Side-chain recognition between a minibinder and archaeal SepF

A binder that lies across exposed β-strands faces a problem of mixed chemistry. Covering nonpolar side chains releases water, but the charged groups and backbone edges among them need either to stay hydrated or to find new partners. The site considered here, on the archaeal cell division protein SepF, is a surface of this kind, and the binder is a helical protein of 92 residues.

The target sequence is: MGILDKLMGRSGDEDYVNIDLGQFEEVSGGGPSEILVKMAELNDLEVLPEIKTEIERGNLVLVDISPMRREKDLLDEAIGELKASVEDLRGDIAGLGDNLVIVVPRRMRIDREDVLGAED

The starting binder is: GPFAFFFRNAGGGPDGRMPKPQHQRYMANLIDDARKVGLLSKAEKREQDAVLARQLEKAGDEITLREFRTHVRQLMAALAAASARRLEAQNN

This is the structural model for those sequences.
């Protein structure tokens, strides 16, 4: 069972360093907090420092892992390094859909215990 | 840009169009997983499910790249807003 499978909740049930920061609309909730969601393509391991920088800045990063899906060993390495970096920053990481991983900064920890069965 | 790449990976064709069922599945999976990982509350998920339903009602049998981009950006705005509300609640 690979690291990607655990992040995606699946058995569970995965080119350029271009975190295209200029193409994300500045997405704000309209309140005093200005949190951005950035998108990154996981083309190689060189994008990982850029993702780390965005998490340090307090932004969420949505990572498309599709470019590496056919490179299983490389993908497992990339996700493992990303997870370790995010944990060092006290952030969190989770799978989203079939081909996305979301990385959140500290203080936005993913609260998996409150999701199942919760009612408002 | 990344939306063109996301579009292709979600099932979009080279003609800039995607079958509506593929788009619906892609968006629904994102919304459901965002709920599962705590990025959306149950009420916020219901809101996004309703937004998606209205988007699909207005769309034809195929979703264009422009429509895909709009729908994804709207979901991302909702994720940012929900995150900001939770951060503010922690500080108060």
């Amino acid at each position: 069972m690979g690291i990607l499978d655990k992040l995606m909740g699946r058995s569970g049930d995965e080119d350029y360093v271009n975190i295209d920061l200029g193409q994300f609309e500045e997405v704000s909730g309209g309140g005093p907090s200005e949190i951005l969601v950035k998108m990154a393509e996981l083309n190689d391991l060189e994008v990982l420092p850029e993702i780390k920088t965005e998490i340090e800045r307090g932004n969420l990063v949505l990572v498309d892992i599709s470019p590496m899906r056919r490179e299983k060993d490389l993908l497992d390495e990339a996700i493992g390094e990303l997870k370790a970096s995010v944990e060092d920053l006290r952030g969190d990481i989770a799978g989203l859909g079939d081909n996305l991983v979301i990385v959140v900064p500290r203080r936005m920890r993913i609260d998996r215990e409150d999701v199942l069965g919760a009612e408002d | 840009g990344p939306f063109a790449f996301f579009f292709r990976n979600a099932g979009g064709g080279p003609d800039g169009r995607m079958p509506k069922p593929q788009h619906q599945r892609y968006m629904a999976n994102l919304i459901d997983d965002a709920r599962k990982v705590g990025l959306l509350s149950k009420a916020e998920k219901r809101e996004q499910d309703a937004v998606l339903a209205r988007q699909l009602e207005k769309a034809g049998d195929e979703i264009t790249l422009r429509e895909f981009r709009t729908h994804v950006r709207q979901l991302m705005a909702a994720l940012a807003a929900a995150s900001a509300r939770r951060l503010e609640a922690q500080n108060n």

In the starting model, binder F6 on helix 1 rests against target M39, L62, D64 and L100. Helix 2 covers target A94, L96 and I110, and helix 4 runs from target V37 and L62 to R107 and M108. All structures and effects on binding described here come from computation rather than experiment. Each mutant is compared with the baseline, meaning the best design up to that point.

If A43→S is made in this binder, predicted binding stays about where it was. Neither alanine nor serine at this helix 3 position keeps contact with the target, so the added hydroxyl has no partner there. The contacts of binder P2 with target M39 and binder N9 with target D64 lapse at no evident cost. The baseline keeps alanine.

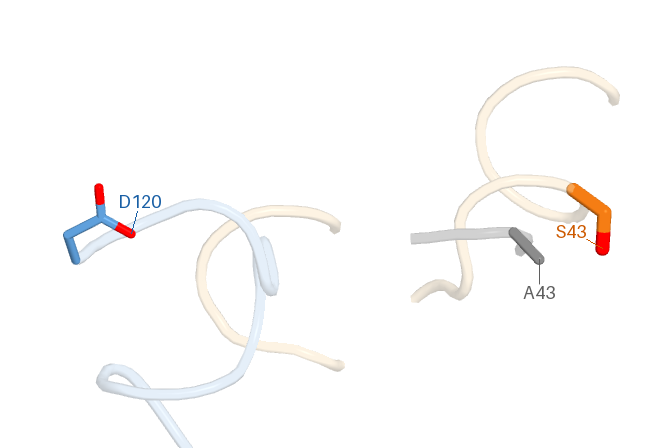
A43→S is shown with target D120, with the old side chain in gray, the new one in orange and the target in blue. Dashes in these pictures mark polar contacts in a single prediction; the text follows the consensus of the predictions, so the two can differ.

With the starting design as the baseline, P2→F raises predicted affinity. Proline in the binder's N-terminal loop lies against target M39, whereas phenylalanine only grazes target E41. The binder also shifts, separating its F6 from target L62 and D64 and breaking the hydrogen bond from its N9 to D64. An aromatic ring offers more surface to bury, but these contacts do not explain the gain. The mutation is carried forward.

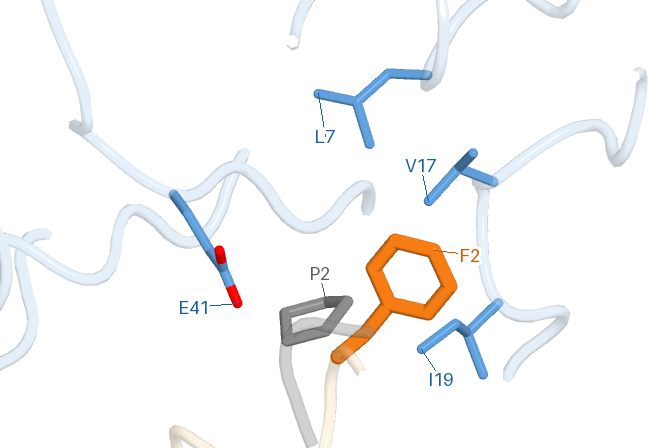
P2→F is shown with target L7, V17, I19 and E41, the old binder superimposed on the new pose.

As a result of K36→A, predicted affinity decreases. The lysine on helix 2 brushes target D111 and R112, while alanine makes no lasting contact and the binder settles differently. A long polar side chain may help position the helix beside this charged loop, although such light contacts are thin evidence. Lysine stays.

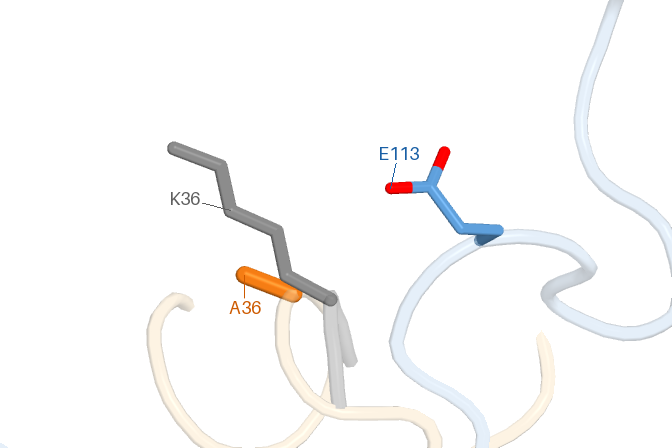
K36→A is shown with target E113.

The pair L79→K/Q90→M greatly weakens predicted affinity. In the baseline, these helix 4 residues make only glancing contacts, L79 with target I102 and Q90 with target R107 and R109. The mutant cannot be placed reliably on the target. Bringing a charge up to a nonpolar strand surface is a plausible cause, but neither mutation is tested alone. Both are set aside.

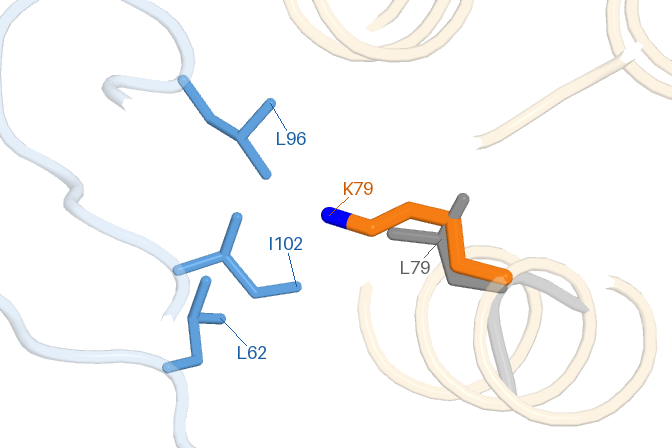
L79→K is shown with target L62, L96 and I102, the mutant superimposed on the earlier design's pose.

For the A81→I mutant, the interface is predicted to bind far worse. This helix 4 alanine has no persistent target contact, yet isoleucine leaves the binding mode uncertain. A bulky β-branched side chain may crowd the target or disturb the helix, though the contacts cannot decide the matter. Alanine is retained.

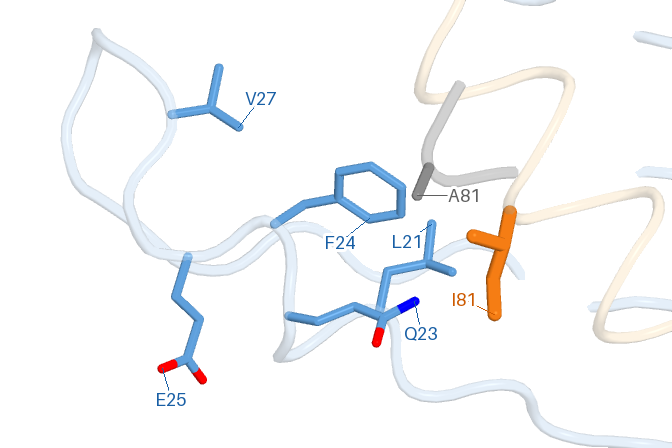
A81→I is shown with target L21, Q23, F24, E25 and V27.

If V37→F/R73→L is introduced, predicted binding goes down sharply. Binder V37 on helix 2 sits against target A94 and I110 and shares a backbone hydrogen bond with target D111, while R73 on helix 4 has no steady partner in this baseline. The mutant gives no dependable model of the complex, and the loss cannot be assigned to either the added ring or the removed charge. The pair is dropped.

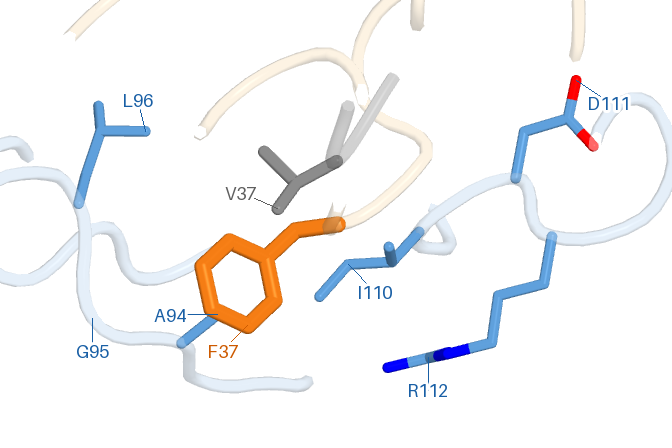
V37→F is shown with target A94, G95, L96, I110, D111 and R112.

Relative to the baseline, A34→L raises predicted affinity by a large margin. Both side chains at this helix 2 position merely skim target L96, so the visible changes lie elsewhere. Binder V37 moves from target A94 to L96, binder L39 meets target V104, and binder F6 regains target D64. Leucine may improve how the helices seat themselves, since its own contact does not account for so large an effect. It joins F2 in the baseline.

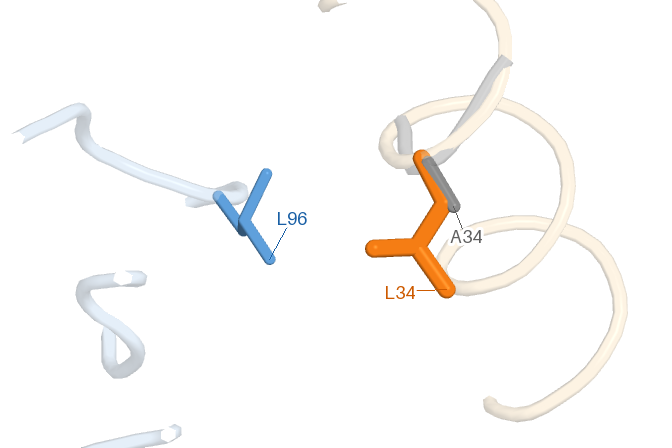
A34→L is shown with target L96, the old binder superimposed on the new pose.

As a result of R73→K/M76→H, modelled affinity decreases steeply. In the current baseline, binder R73 forms a salt bridge with target E25, hydrogen bonds to the backbone of E26 and leans on V27. Lysine keeps the charge but none of these interactions, perhaps because it lacks the broad, flat guanidinium group. One turn along helix 4, M76 covers target V27, V37, M39 and L62. Histidine retains all but V27, yet sets a polar ring against nonpolar partners, and binder L87 also leaves target I35. Either mutation could be responsible, and neither is kept.

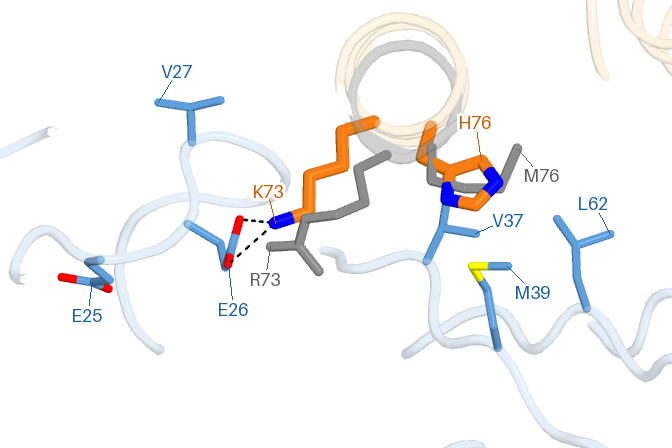
R73→K/M76→H is shown with target E25, E26, V27, V37, M39 and L62.

The mutation D33→F weakens predicted affinity. The aspartate on helix 2 touches target L96 and accepts a hydrogen bond from the backbone of G97. Phenylalanine lies against both residues but cannot make that bond, which suggests that extra nonpolar contact is a poor exchange for a polar partner here. Aspartate remains.

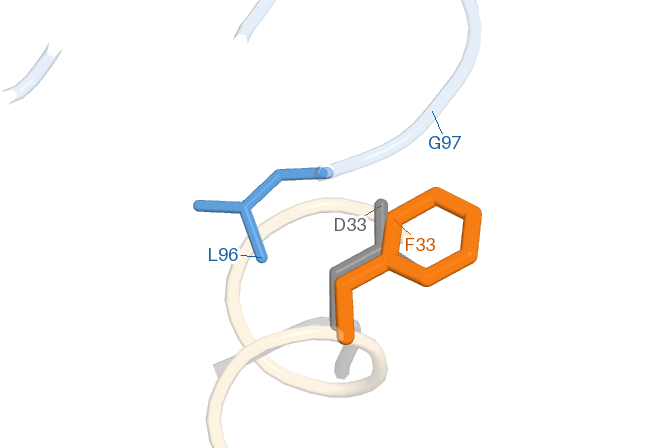
D33→F is shown with target L96 and G97.

For the F2→Y mutant, the interface is expected to bind about as well as before. Binder F2 by now spreads over target Q23, E25, M39, A40 and E41, with a backbone hydrogen bond to target D20. Tyrosine holds only M39 and E41, so an aromatic ring against those two may supply most of the benefit. The baseline keeps phenylalanine.

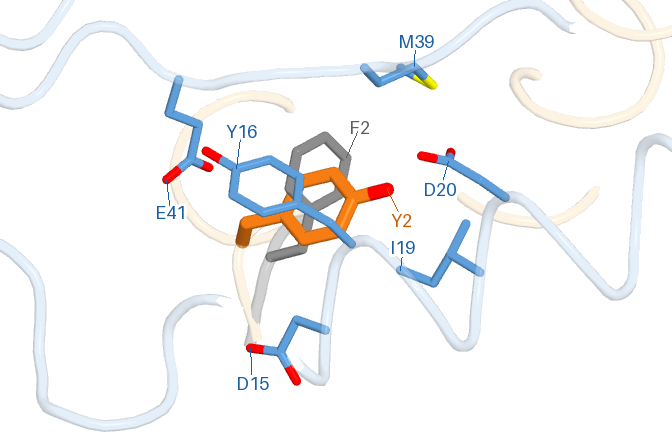
F2→Y is shown with target D15, Y16, I19, D20, M39 and E41, the old binder superimposed on the new pose.

If K36→H is made, predicted binding stays roughly level. Lysine now rests on target D114, and histidine lightly touches target D111 instead. Taken with the alanine result on an earlier baseline, this suggests that a sizeable polar residue is useful here without needing one particular partner. Lysine is retained.

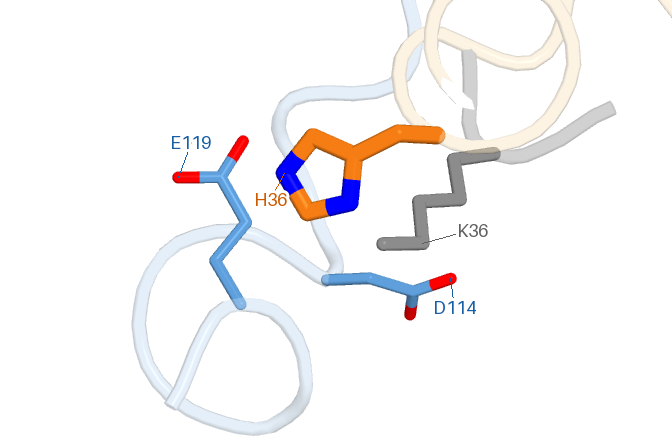
K36→H is shown with target D114 and E119.

Against the same baseline, F6→M/V37→F raises predicted affinity. Binder F37 preserves valine's contacts with target L96 and I110 and the backbone hydrogen bond with D111, and its ring extends over A94, G95 and I102. Binder M6 gives up phenylalanine's packing against target M39, D64 and L100 and makes a backbone hydrogen bond to D64. Binder F2 reaches target L62 and D64 and gains a backbone hydrogen bond to E41. Meanwhile, binder F3 leaves target M39, binder F5 leaves target E41, and binder D33 loses its bond to target G97.

Fuller coverage of the nonpolar patch is a reasonable explanation, but neither mutation is isolated. V37→F fares very differently alongside R73→L in a binder lacking L34, so its value may depend on context. Both F6→M and V37→F enter the baseline.

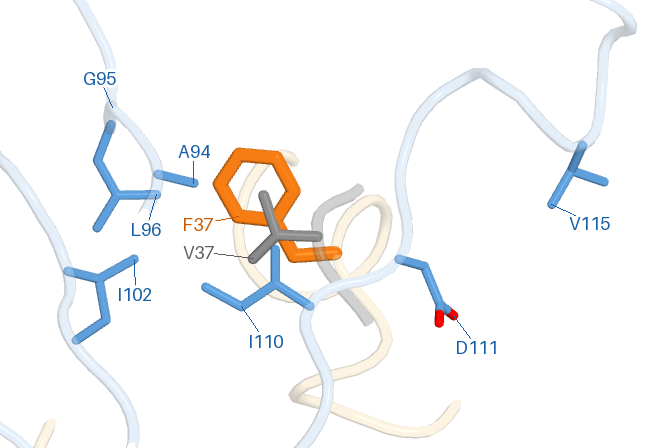
V37→F is shown with target A94, G95, L96, I102, I110, D111 and V115.

As a result of A80→F, predicted affinity decreases greatly. The alanine on helix 4 lies just within reach of target V27, S28, G29, I35 and V37. With phenylalanine, no well-defined complex emerges, probably because a space so closely surrounded admits a methyl group but not a ring. Alanine stays.

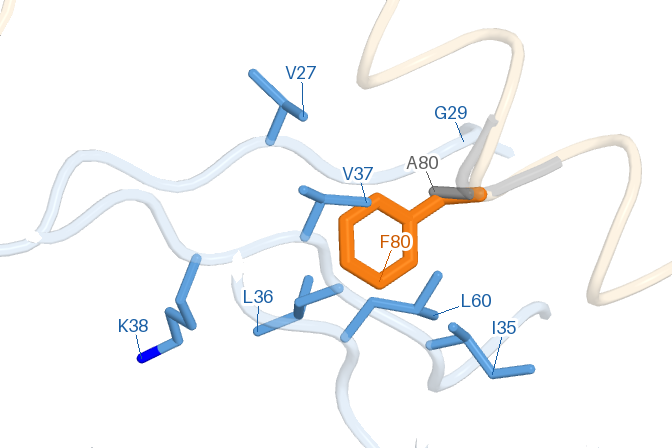
A80→F is shown with target V27, G29, I35, L36, V37, K38 and L60, the mutant superimposed on the earlier design's pose.

The mutation G1→Y leaves predicted affinity essentially as it is. At the binder's N-terminus, tyrosine only grazes target E41, as glycine does. Binder F3 picks up target M39, and binder M76 replaces A77 against target V27, while binder F2 loses target L62 and its bond to E41. These exchanges may offset one another, and the mutation is not adopted.

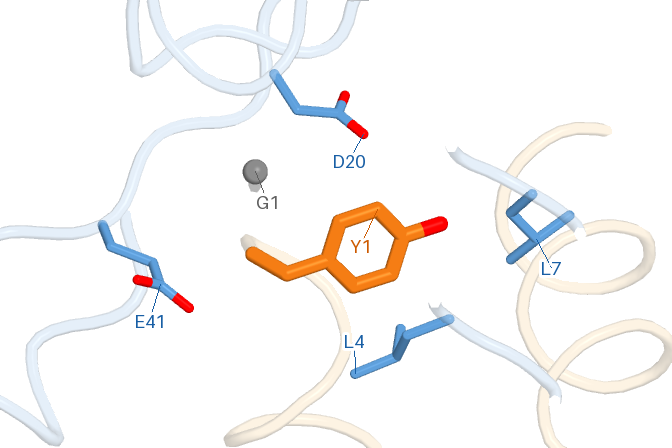
G1→Y is shown with target L4, L7, D20 and E41.

For the F5→D mutant, the interface is predicted to bind much as the baseline does. Phenylalanine on helix 1 lies on target S66 and P67, whereas aspartate brings its negative charge near target E41 and D64. Binder F3 gains target M39, binder M6 loses its bond to D64, and binder A77 leaves target V27. The like charges carry no evident net penalty, possibly because water screens them. F5 is retained.

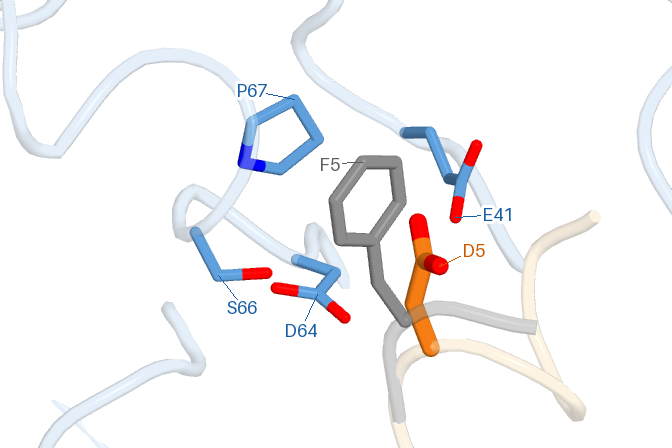
F5→D is shown with target E41, D64, S66 and P67.

If F5→N/E44→D is introduced, predicted binding holds about steady. Binder N5 exchanges the ring's packing for hydrogen bonds to target D64 and S66, and position 44 on helix 3 has no stable target contact in either form. Binder F3 again gains target M39, binder M6 loses its bond to D64, and binder M76 takes over target V27 from A77. Polar and nonpolar contacts appear comparably useful at position 5. The baseline is unchanged.

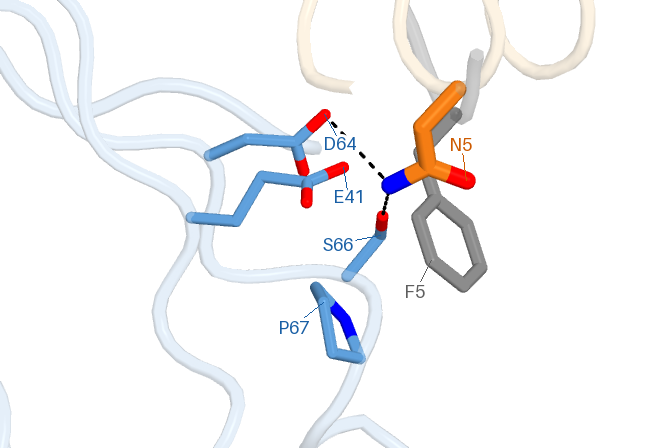
F5→N is shown with target E41, D64, S66 and P67.

The best design of the series carries P2→F/F6→M/A34→L/V37→F. It is predicted to bind far better than the starting binder, and its interface is modelled with confidence. Its sequence is: GFFAFMFRNAGGGPDGRMPKPQHQRYMANLIDDLRKFGLLSKAEKREQDAVLARQLEKAGDEITLREFRTHVRQLMAALAAASARRLEAQNN

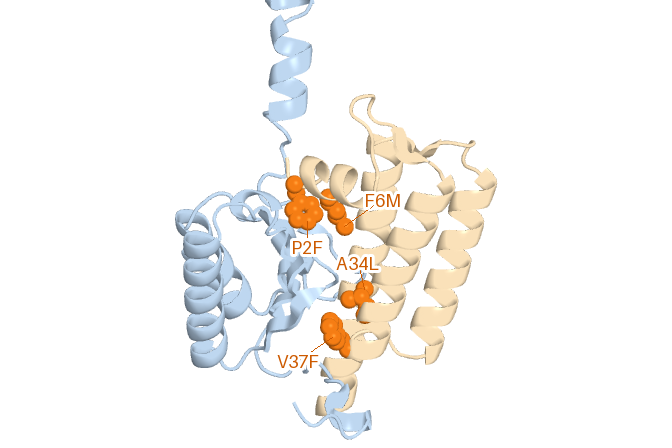
The whole final complex is shown with the target in pale blue, the binder in pale orange and the side chains that differ from the start as orange spheres.

The predictions favor a binder that covers the nonpolar strand surface of SepF and supplies polar partners at its margins. They support an aromatic ring at binder position 2, over target M39 and E41, and leucine at position 34, beside target L96. Binder F37, on the patch formed by target A94, L96, I102 and I110, is favored in combination with M6. On helix 4, they support keeping nonpolar M76 and L79 against the strands and R73 beside target E25, although that evidence comes from paired mutations. Aspartate is preferred to phenylalanine at binder position 33, and lysine or histidine serves at position 36.

Binder positions 1, 5, 43 and 44 tolerate the replacements tried. The changes to avoid, as modelled, are added bulk at binder A80 or A81, trimming K36 to alanine, and probably charged or polar groups at positions 76 and 79, where helix 4 meets the nonpolar face of the target.